User: How can a nanobody grip a site that mixes glycine-rich strands and hydrophobic side chains with many charged arginines? The target is a Sphingomonas haemolysin activator HlyB C-terminal domain-containing protein.

Target sequence: MAGTANASRLSGSFWLVTRNGGGVTNAPLGGQLGGSQAGVRLAYLLDRKHRVAAMVRVTSPLGSGLREAAIGLEWQPTRLPVRIVAEQRIAIDGGKGGPAIELVGGFGALPIGAGFRLESYAQAGAIHRDRTEGFVDGAAHLSHPVATLGAIPIDLGAGLWGGAQRGAERLDIGPSLTASLPIASQRLRVSLDWRQRIAGAARPGSGVALTLGADF

Starting nanobody: QVQLVETGGGLVQPGGSLRLSCAASGFDFGDYNMGWARQVPGKGLEWVSYIAVIGYIYYQDSVKGRFTISRDNAKSTVYLQMNSLKPEDTAVYYCATQQFQYPPYSSRESWGQGTQVTVSS

Predicted complex (target, then binder):
Amino acid sequence: MAGTANASRLSGSFWLVTRNGGGVTNAPLGGQLGGSQAGVRLAYLLDRKHRVAAMVRVTSPLGSGLREAAIGLEWQPTRLPVRIVAEQRIAIDGGKGGPAIELVGGFGALPIGAGFRLESYAQAGAIHRDRTEGFVDGAAHLSHPVATLGAIPIDLGAGLWGGAQRGAERLDIGPSLTASLPIASQRLRVSLDWRQRIAGAARPGSGVALTLGADF
Amino acid sequence: QVQLVETGGGLVQPGGSLRLSCAASGFDFGDYNMGWARQVPGKGLEWVSYIAVIGYIYYQDSVKGRFTISRDNAKSTVYLQMNSLKPEDTAVYYCATQQFQYPPYSSRESWGQGTQVTVSS
């Protein structure tokens, strides 16, 4: 009886992104406009039938910028991987929080033939701090396995990364190298990108990005 | 916690059949993409077959026409029916799930422990 229908309600992720140079201080969290950052997100499923979860998130820039927390609700109204998020952002080190609403969707790495895999996401939303400001953000990544180093798969690919908000916009394209490391019961994904800015002027300019992350 | 348990592996003669099963728990199975990957000695992990929530189904070229992926959401189980097995299909087969997560780390993957399939005379 207990345990047969008992699905885990807790999920989360953590990430570390490093980039060369400073970035936009109020960029969408987890997005492609900001500079170096680290974060953790936890979600607790409140209603499995309607796919509603409570969420908390903490993020910190690695350079200049302000740490921020968020608390809110996530709703996935259908089986499609699209969620509506309503949250209150809370400044930790001063600054100004505010209510936000956003739409987030995407898919993980889908095998699409000849060994290639495609993944993508997009998000858009608005936050009210001193005024209401909108944002959009997204990425797509095409990859192919090219090697195995011991038990560690290595993928080579190309990506498209971009975002826009008041005062900052960019679109990047470039090669990507990804390793998936088995750490205990988790898999840590490490990606090394060259991101060539082909549109917009958001800093940092073209350069290297290193991303680490895992879900649980 | 997401848990994936594979069964149905074993030793089979060339031309034989096996049906792999992967029992899933710890999540709402119908909301997740599911797939089978295999580890051939000396090669990397490669997708064999995949079934997405949105209806997309993938088969690696080497198994098309021989393998069939299916899922039973009521039983929280994904299956791989493997027919006309060849020695080249010898590998450890892993069940996996993927779900879109939250930027910048855009997907969550969970993997089972694997089940050995050996095709040999």
């Amino acid at each position: 009886m207990a345990g047969t229908a008992n699905a885990s309600r807790l999920s989360g992720s953590f990430w570390l992104v490093t980039r060369n140079g400073g970035g936009v201080t109020n960029a969408p969290l987890g997005g492609q406009l900001g500079g170096s950052q680290a974060g953790v997100r936890l979600a607790y499923l409140l209603d499995r039938k309607h796919r509603v979860a409570a969420m908390v998130r903490v993020t910190s820039p690695l350079g200049s910028g302000l740490r921020e927390a968020a608390i809110g609700l996530e709703w996935q109204p259908t089986r499609l991987p699209v969620r509506i998020v309503a949250e209150q952002r809370i400044a930790i080190d001063g600054g100004k929080g505010g209510p936000a609403i956003e739409l987030v969707g995407g898919f993980g790495a889908l095998p699409i033939g000849a060994g290639f895999r495609l993944e993508s996401y997009a998000q858009a939303g608005a936050i009210h701090r001193d005024r209401t400001e909108g944002f959009v953000d997204g990425a797509a990544h095409l990859s192919h396995p090219v090697a195995t180093l011991g038990a560690i798969p290595i993928d080579l690919g190309a990506g498209l990364w971009g975002g826009a908000q008041r005062g900052a916009e960019r679109l990047d394209i470039g090669p990507s190298l990804t390793a998936s490391l088995p750490i205990a019961s988790q898999r840590l994904r490490v990606s090394l990108d060259w991101r060539q800015r082909i549109a917009g002027a958001a800093r940092p300019g073209s350069g290297v990005a290193l991303t680490l992350g895992a879900d649980f | 916690q997401v848990q994936l348990v594979e069964t149905g592996g074993g030793l089979v003669q060339p031309g034989g059949s096996l049906r792999l099963s992967c029992a899933a728990s710890g999540f709402d199975f119908g909301d997740y993409n599911m797939g089978w990957a295999r580890q051939v000695p000396g090669k990397g992990l490669e997708w064999v077959s995949y079934i997405a929530v949105i209806g997309y189904i993938y088969y690696q070229d080497s198994v098309k026409g021989r393998f069939t992926i299916s899922r039973d959401n009521a039983k929280s189980t994904v299956y791989l029916q493997m027919n006309s097995l060849k020695p080249e299909d010898t590998a450890v087969y892993y069940c996996a799930t993927q779900q879109f997560q939250y930027p910048p780390y855009s997907s969550r993957e969970s993997w089972g422990q694997g089940t050995q399939v050996t095709v040999s005379s």

Expert: It has to balance close nonpolar contact against the needs of charged and polar groups. Every structure and outcome here is a computed prediction, with no experiment behind it. Numbering runs sequentially along each chain, without an antibody scheme. Mutated residues are the binder's, and the partners they touch are the target's.

User: Round one pairs D31N with Y105D. Asp31 in CDR1 forms salt bridges with Arg51 and Arg79, while Tyr105 in CDR3 lies against Arg189 and hydrogen-bonds to Gly213's backbone. What happens?

Expert: Computed binding drops sharply. Asn31 touches Arg79 without a salt bridge, and Asp105 only grazes Gly213. Losing the charge, the ring or both could be responsible.

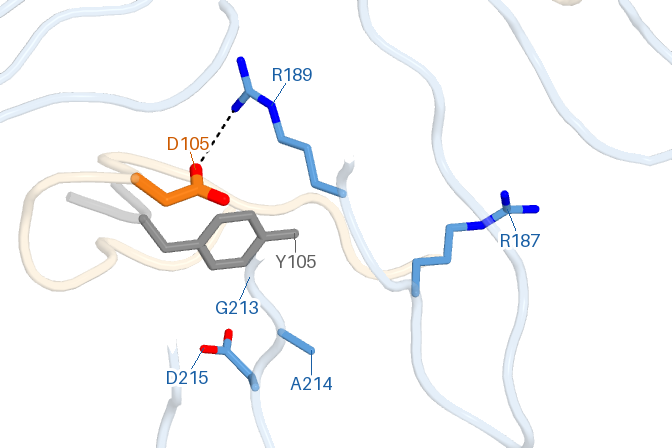
Y105D near target Arg189 and Gly213, with the old side chain gray, the new one orange and target residues blue. Dashes in these pictures mark polar contacts in a single prediction; the text goes by what most predictions agree on, which may be fewer bonds.

User: What about N33M with Y105L? Asn33 in CDR1 only brushes Leu110, and Tyr105 contacts Arg189 and Gly213.

Expert: The calculation strongly disfavors them. Met33 meets Leu110 and Leu105 keeps Arg189, but the hydrogen bond to Gly213 goes, as does one from binder Tyr56 to Pro111. Position 105 may need a ring.

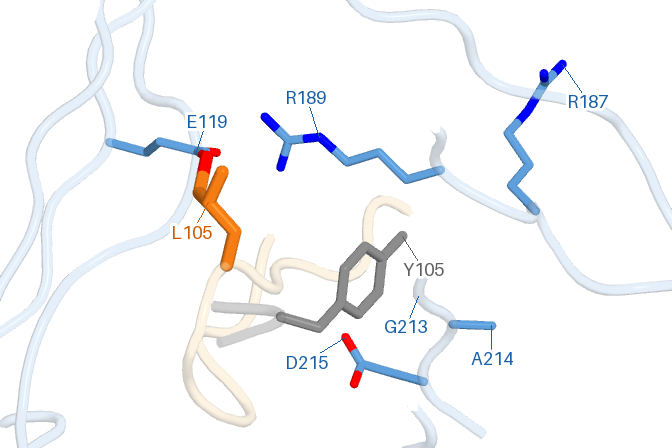
Y105L near target Arg189 and Gly213.

User: And Y102L with Y105F? Both tyrosines are in CDR3, with Tyr102 touching Arg41 and hydrogen-bonding to Arg57.

Expert: Computed binding holds steady. Leu102 touches Arg41, Arg83 and Val104, and Phe105 moves to Glu119. Neither hydroxyl seems essential. The starting sequence remains the working design.

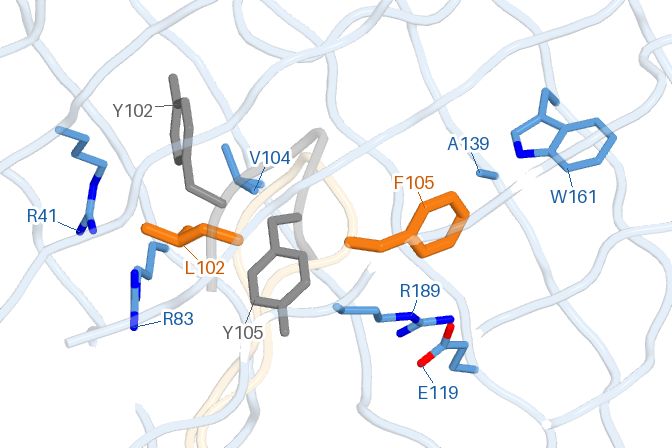
Y102L and Y105F among target Arg41, Arg83, Val104 and Glu119.

User: D31E and Y102G alter the partner of Arg51 and Arg79 and the ring beside Arg41. How do they fare?

Expert: The modelled interaction gets stronger, and both enter the working design. Glu31 touches both its arginines and pairs with Arg51, which gains a second salt bridge from binder Asp28. Gly102 makes little contact. It may let the loop settle, though either mutation could supply the gain.

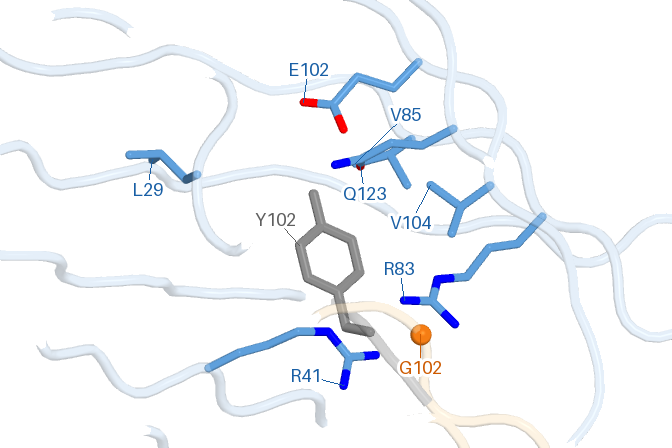
Y102G near target Arg41, Arg83 and Val104.

User: Next come G26V and F100H. Gly26 in CDR1 skims Ser8 and Arg48, and Phe100 in CDR3 covers Pro81, Val104 through Phe107, and Tyr121.

Expert: Computed binding goes down. Val26 hardly reaches Ala7, and His100 retains only Gly106 and Phe107. Glycines leave a strand's surface exposed, which probably suits a broad nonpolar ring better than a smaller polar one.

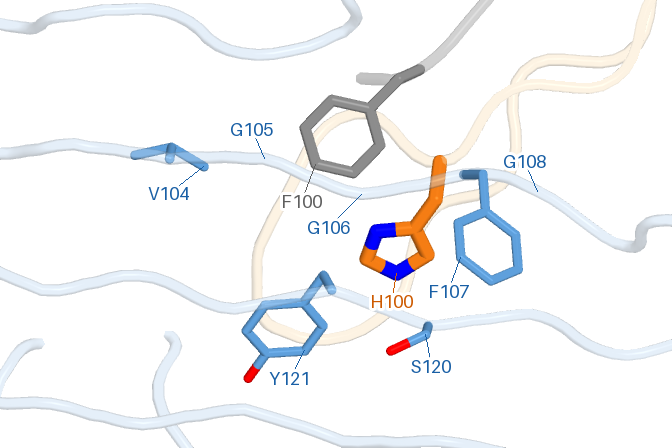
F100H beside target Gly106, Phe107 and Tyr121.

User: What of Y58F and P104Y? Tyr58 in CDR2 rests on Pro111, Ile112 and Gly113, and Pro104 in CDR3 on Trp15 and Gly30.

Expert: The calculation shows no real preference. Phe58 keeps all those partners, so the hydroxyl looks dispensable. Tyr104 adds Ser13, but binder Gln101 loses its hydrogen bond to Arg41.

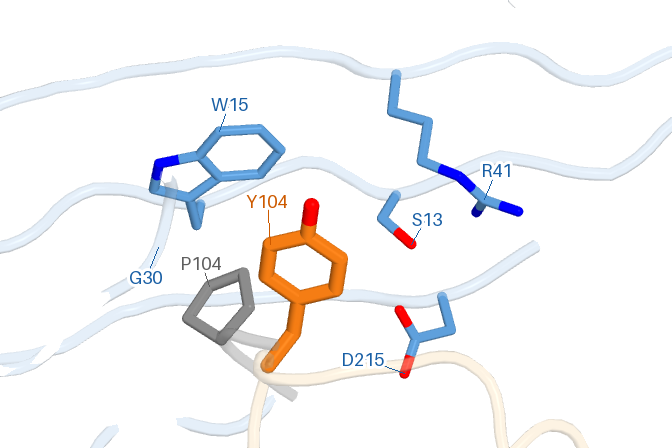
P104Y near target Ser13, Trp15 and Gly30.

User: Suppose E31Q changes the residue paired with Arg51, while Y58M replaces the ring along Pro111 to Gly113?

Expert: The modelled interaction is about as strong. Gln31 trades its salt bridge for a hydrogen bond to Gln76, and Met58 still covers Pro111 and Ile112. Charge at 31 and a ring at 58 both appear replaceable here.

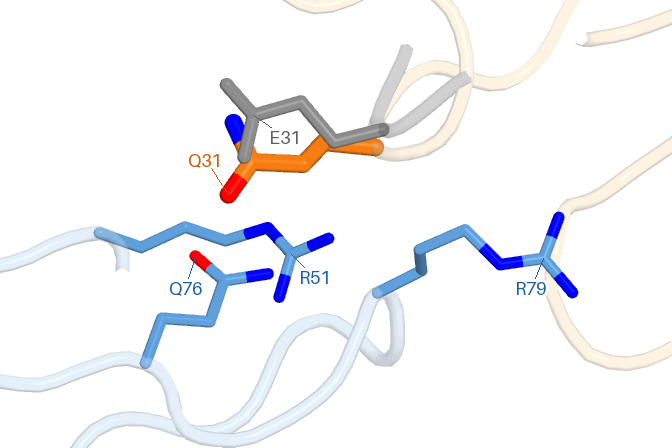
E31Q near target Arg51, Gln76 and Arg79.

User: And Y105F with S107T? Tyr105 still meets Arg189 and Gly213, and Ser107 in CDR3 lightly touches Gly108 and Asp215.

Expert: Computed binding is essentially unchanged. Phe105 lies against Arg189 and Thr211 through Gly213, and Thr107 meets Gly108. The added contact may offset the lost hydrogen bond.

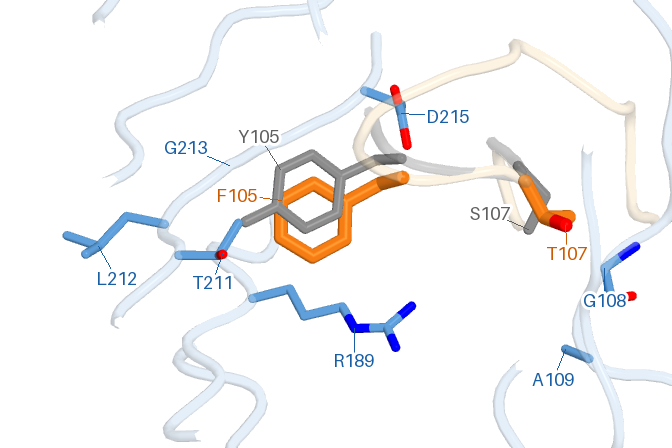
Y105F and S107T near target Gly108, Arg189 and Gly213.

User: How about Y50H and Q101P? Tyr50 in CDR2 sits on Leu110 and Pro111. Gln101 in CDR3 touches Asp215 and hydrogen-bonds to Arg41 and, through its backbone, Arg83.

Expert: They are neither favored nor disfavored by the calculation. The binder shifts, with His50 keeping its partners and Pro101 moving onto Gly106 through Gly108 and Tyr121. Proline has no backbone NH to donate, but the new contacts may compensate.

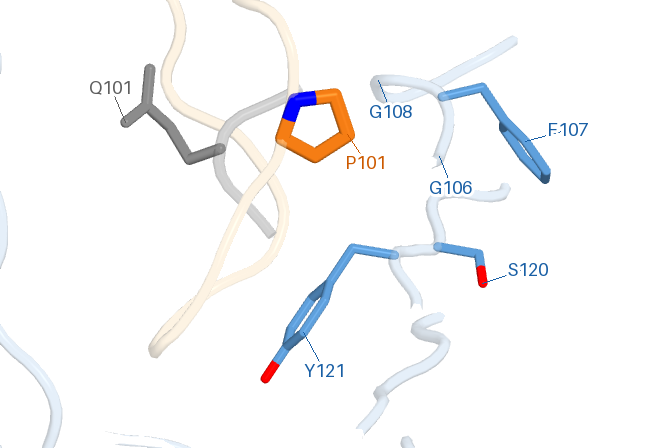
Q101P near target Phe107 and Tyr121, with the old binder overlaid on the new pose.

User: G26Y and F100D change the glycine near Ser8 and the ring over Val104 through Phe107. What follows?

Expert: The modelled interaction weakens. Tyr26 reaches Ser8. Asp100 keeps Pro81 and Phe107 and hydrogen-bonds to Gly108's backbone, but leaves Val104 through Gly106 and Tyr121. A short carboxylate probably covers this patch poorly, though Tyr26 may share the cost.

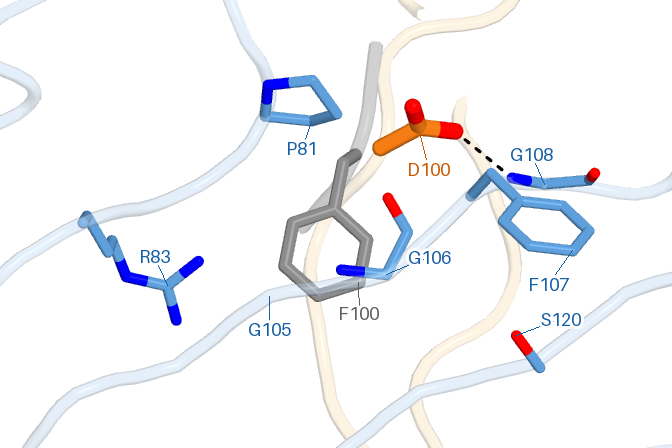
F100D near target Pro81, Phe107 and Gly108.

User: Now consider I54F, Q101L and Y105F. Ile54 in CDR2 touches Leu80, Gln101 bonds to Arg41 and Arg83, and Tyr105 lies by Arg189.

Expert: Computed binding goes up, and all three are carried forward. Phe54 reaches Phe107 and Leu110, Leu101 keeps the backbone bond to Arg83, and Phe105 settles against Glu119, Tyr121 and Ala139 through His141. Broader nonpolar contact is a plausible cause. Y105F brought no gain in earlier pairs, so it may depend on its companions.

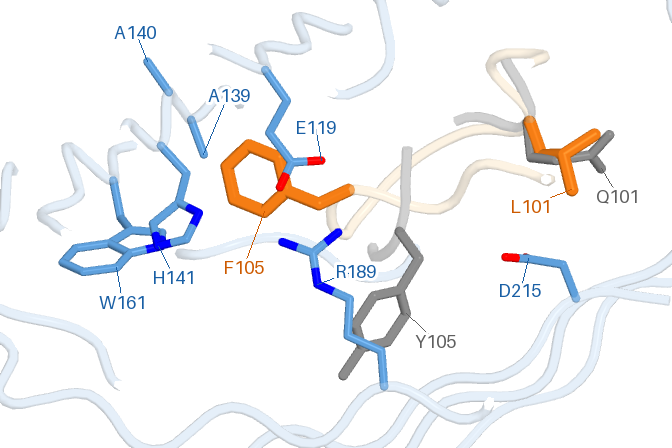
Q101L and Y105F near target Glu119, Ala139, His141 and Asp215.

User: What about G26D, Y58G and F105Y? Gly26 skims Ser8, Tyr58 covers Pro111 to Gly113, and Phe105 occupies the patch around Ala140.

Expert: The modelled interaction becomes much weaker. Asp26 makes only glancing contacts, and Gly58 has no stable partner. Tyr105 keeps the patch and adds a hydrogen bond to Ala140's backbone, so suspicion falls on losing the side chain at 58 or the glycine at 26.

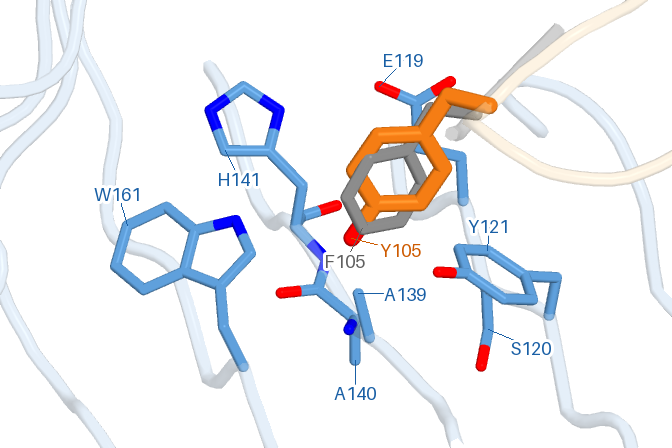
F105Y among target Glu119, Tyr121, Ala140 and His141.

User: And L101Q with S107Y? Leu101 touches Asp215 and bonds to Arg83 through its backbone, while Ser107's backbone bonds to Asp215.

Expert: Computed binding stays level. Both backbone bonds survive, and Tyr107 adds Gly108 and Ala109 while a few contacts elsewhere disappear. Main-chain bonding may explain why these side chains can vary.

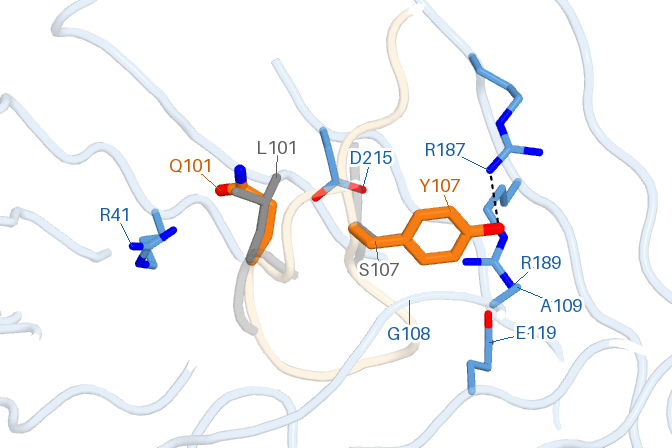
L101Q and S107Y near target Gly108, Ala109 and Asp215.

User: What do N33D and Q99K do? Asn33 just brushes Leu110, and Gln99 in CDR3 has no lasting target contact.

Expert: The calculation favors them, and they join the working design. Neither gains a target contact, although binder Asp28 forms a salt bridge with Arg48. The contacts don't readily explain this result.

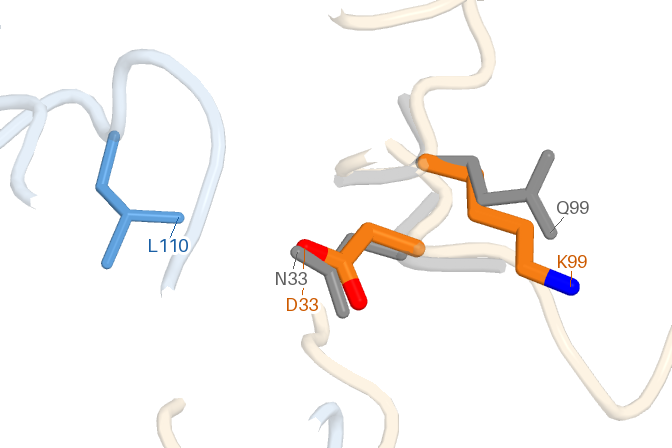
N33D and Q99K, with target Leu110.

User: How do E31D, P103Y and R108K fare? Glu31 pairs with Arg51. In CDR3, Pro103 touches Val104 and Tyr121, and Arg108 hydrogen-bonds to the backbones of Leu10 and Phe216.

Expert: Little changes in the modelled interaction's strength. Asp31 keeps the salt bridge, Tyr103 touches Leu29, Gly30 and Tyr121, and Lys108 loses hold of the target. Gains and losses may cancel.

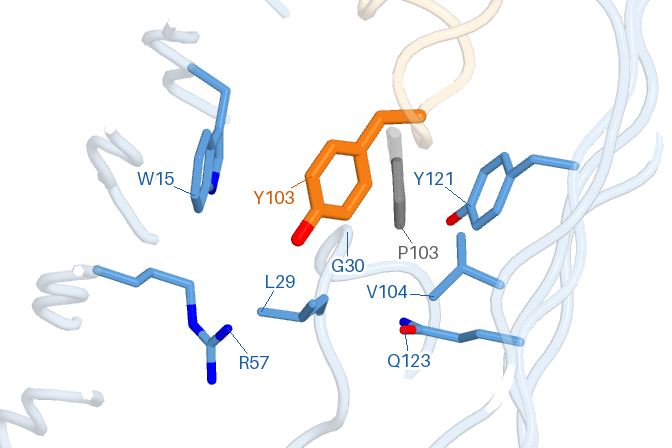
P103Y near target Leu29, Gly30 and Tyr121.

User: And F100L with L101E? Phe100 spans Val104 through Phe107 and Tyr121, and Leu101's backbone bonds to Arg41 and Arg83.

Expert: This pair is disfavored by the calculation. Leu100 reaches only Gly106 and Phe107, suggesting that hydrophobicity alone is insufficient. Glu101 loses the bond to Arg41 and sits against Asp215, where like charges may repel.

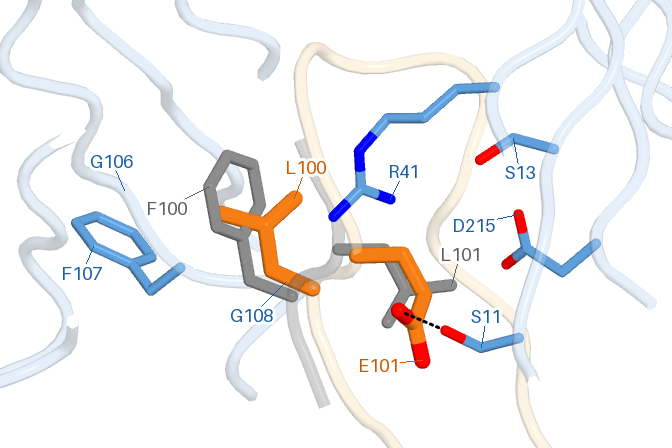
F100L and L101E near target Arg41, Gly106, Phe107 and Asp215.

User: Which design comes out best overall?

Expert: The one carrying D31E, N33D, I54F, Q99K, Q101L, Y102G and Y105F. Its predicted binding is far stronger than the starting design's, and its interface is modelled with confidence.

Final nanobody: QVQLVETGGGLVQPGGSLRLSCAASGFDFGEYDMGWARQVPGKGLEWVSYIAVFGYIYYQDSVKGRFTISRDNAKSTVYLQMNSLKPEDTAVYYCATQKFLGPPFSSRESWGQGTQVTVSS

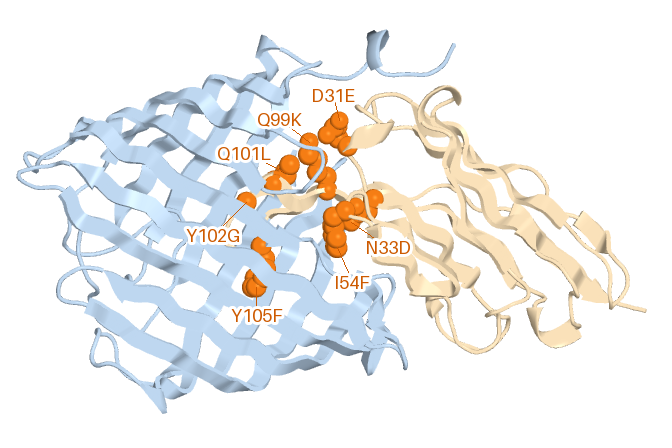
The final complex, with the target pale blue, the binder pale orange and side chains that differ from the start as orange spheres.

User: So what does this target want from a binder?

Expert: The predictions favor aromatic rings in CDR3, with Phe100 over the target's Val104 to Phe107 strand and Phe105 near its Tyr121 and His141. In CDR2, they favor Phe54 against target Phe107 and a sizable, largely nonpolar side chain at 58 along Pro111. Acidic binder residues at 28 and 31 complement target Arg48 and Arg51, though glutamine is tolerated at 31. Binder positions 101 and 107 supply backbone hydrogen bonds, and 102 can be as small as glycine.

The calculation disfavors designs that replace Phe100 with histidine, aspartate or leucine, remove the ring at 105, strip the side chain from 58 or replace Gly26. Because mutations always come in groups here, each single-position preference remains an inference.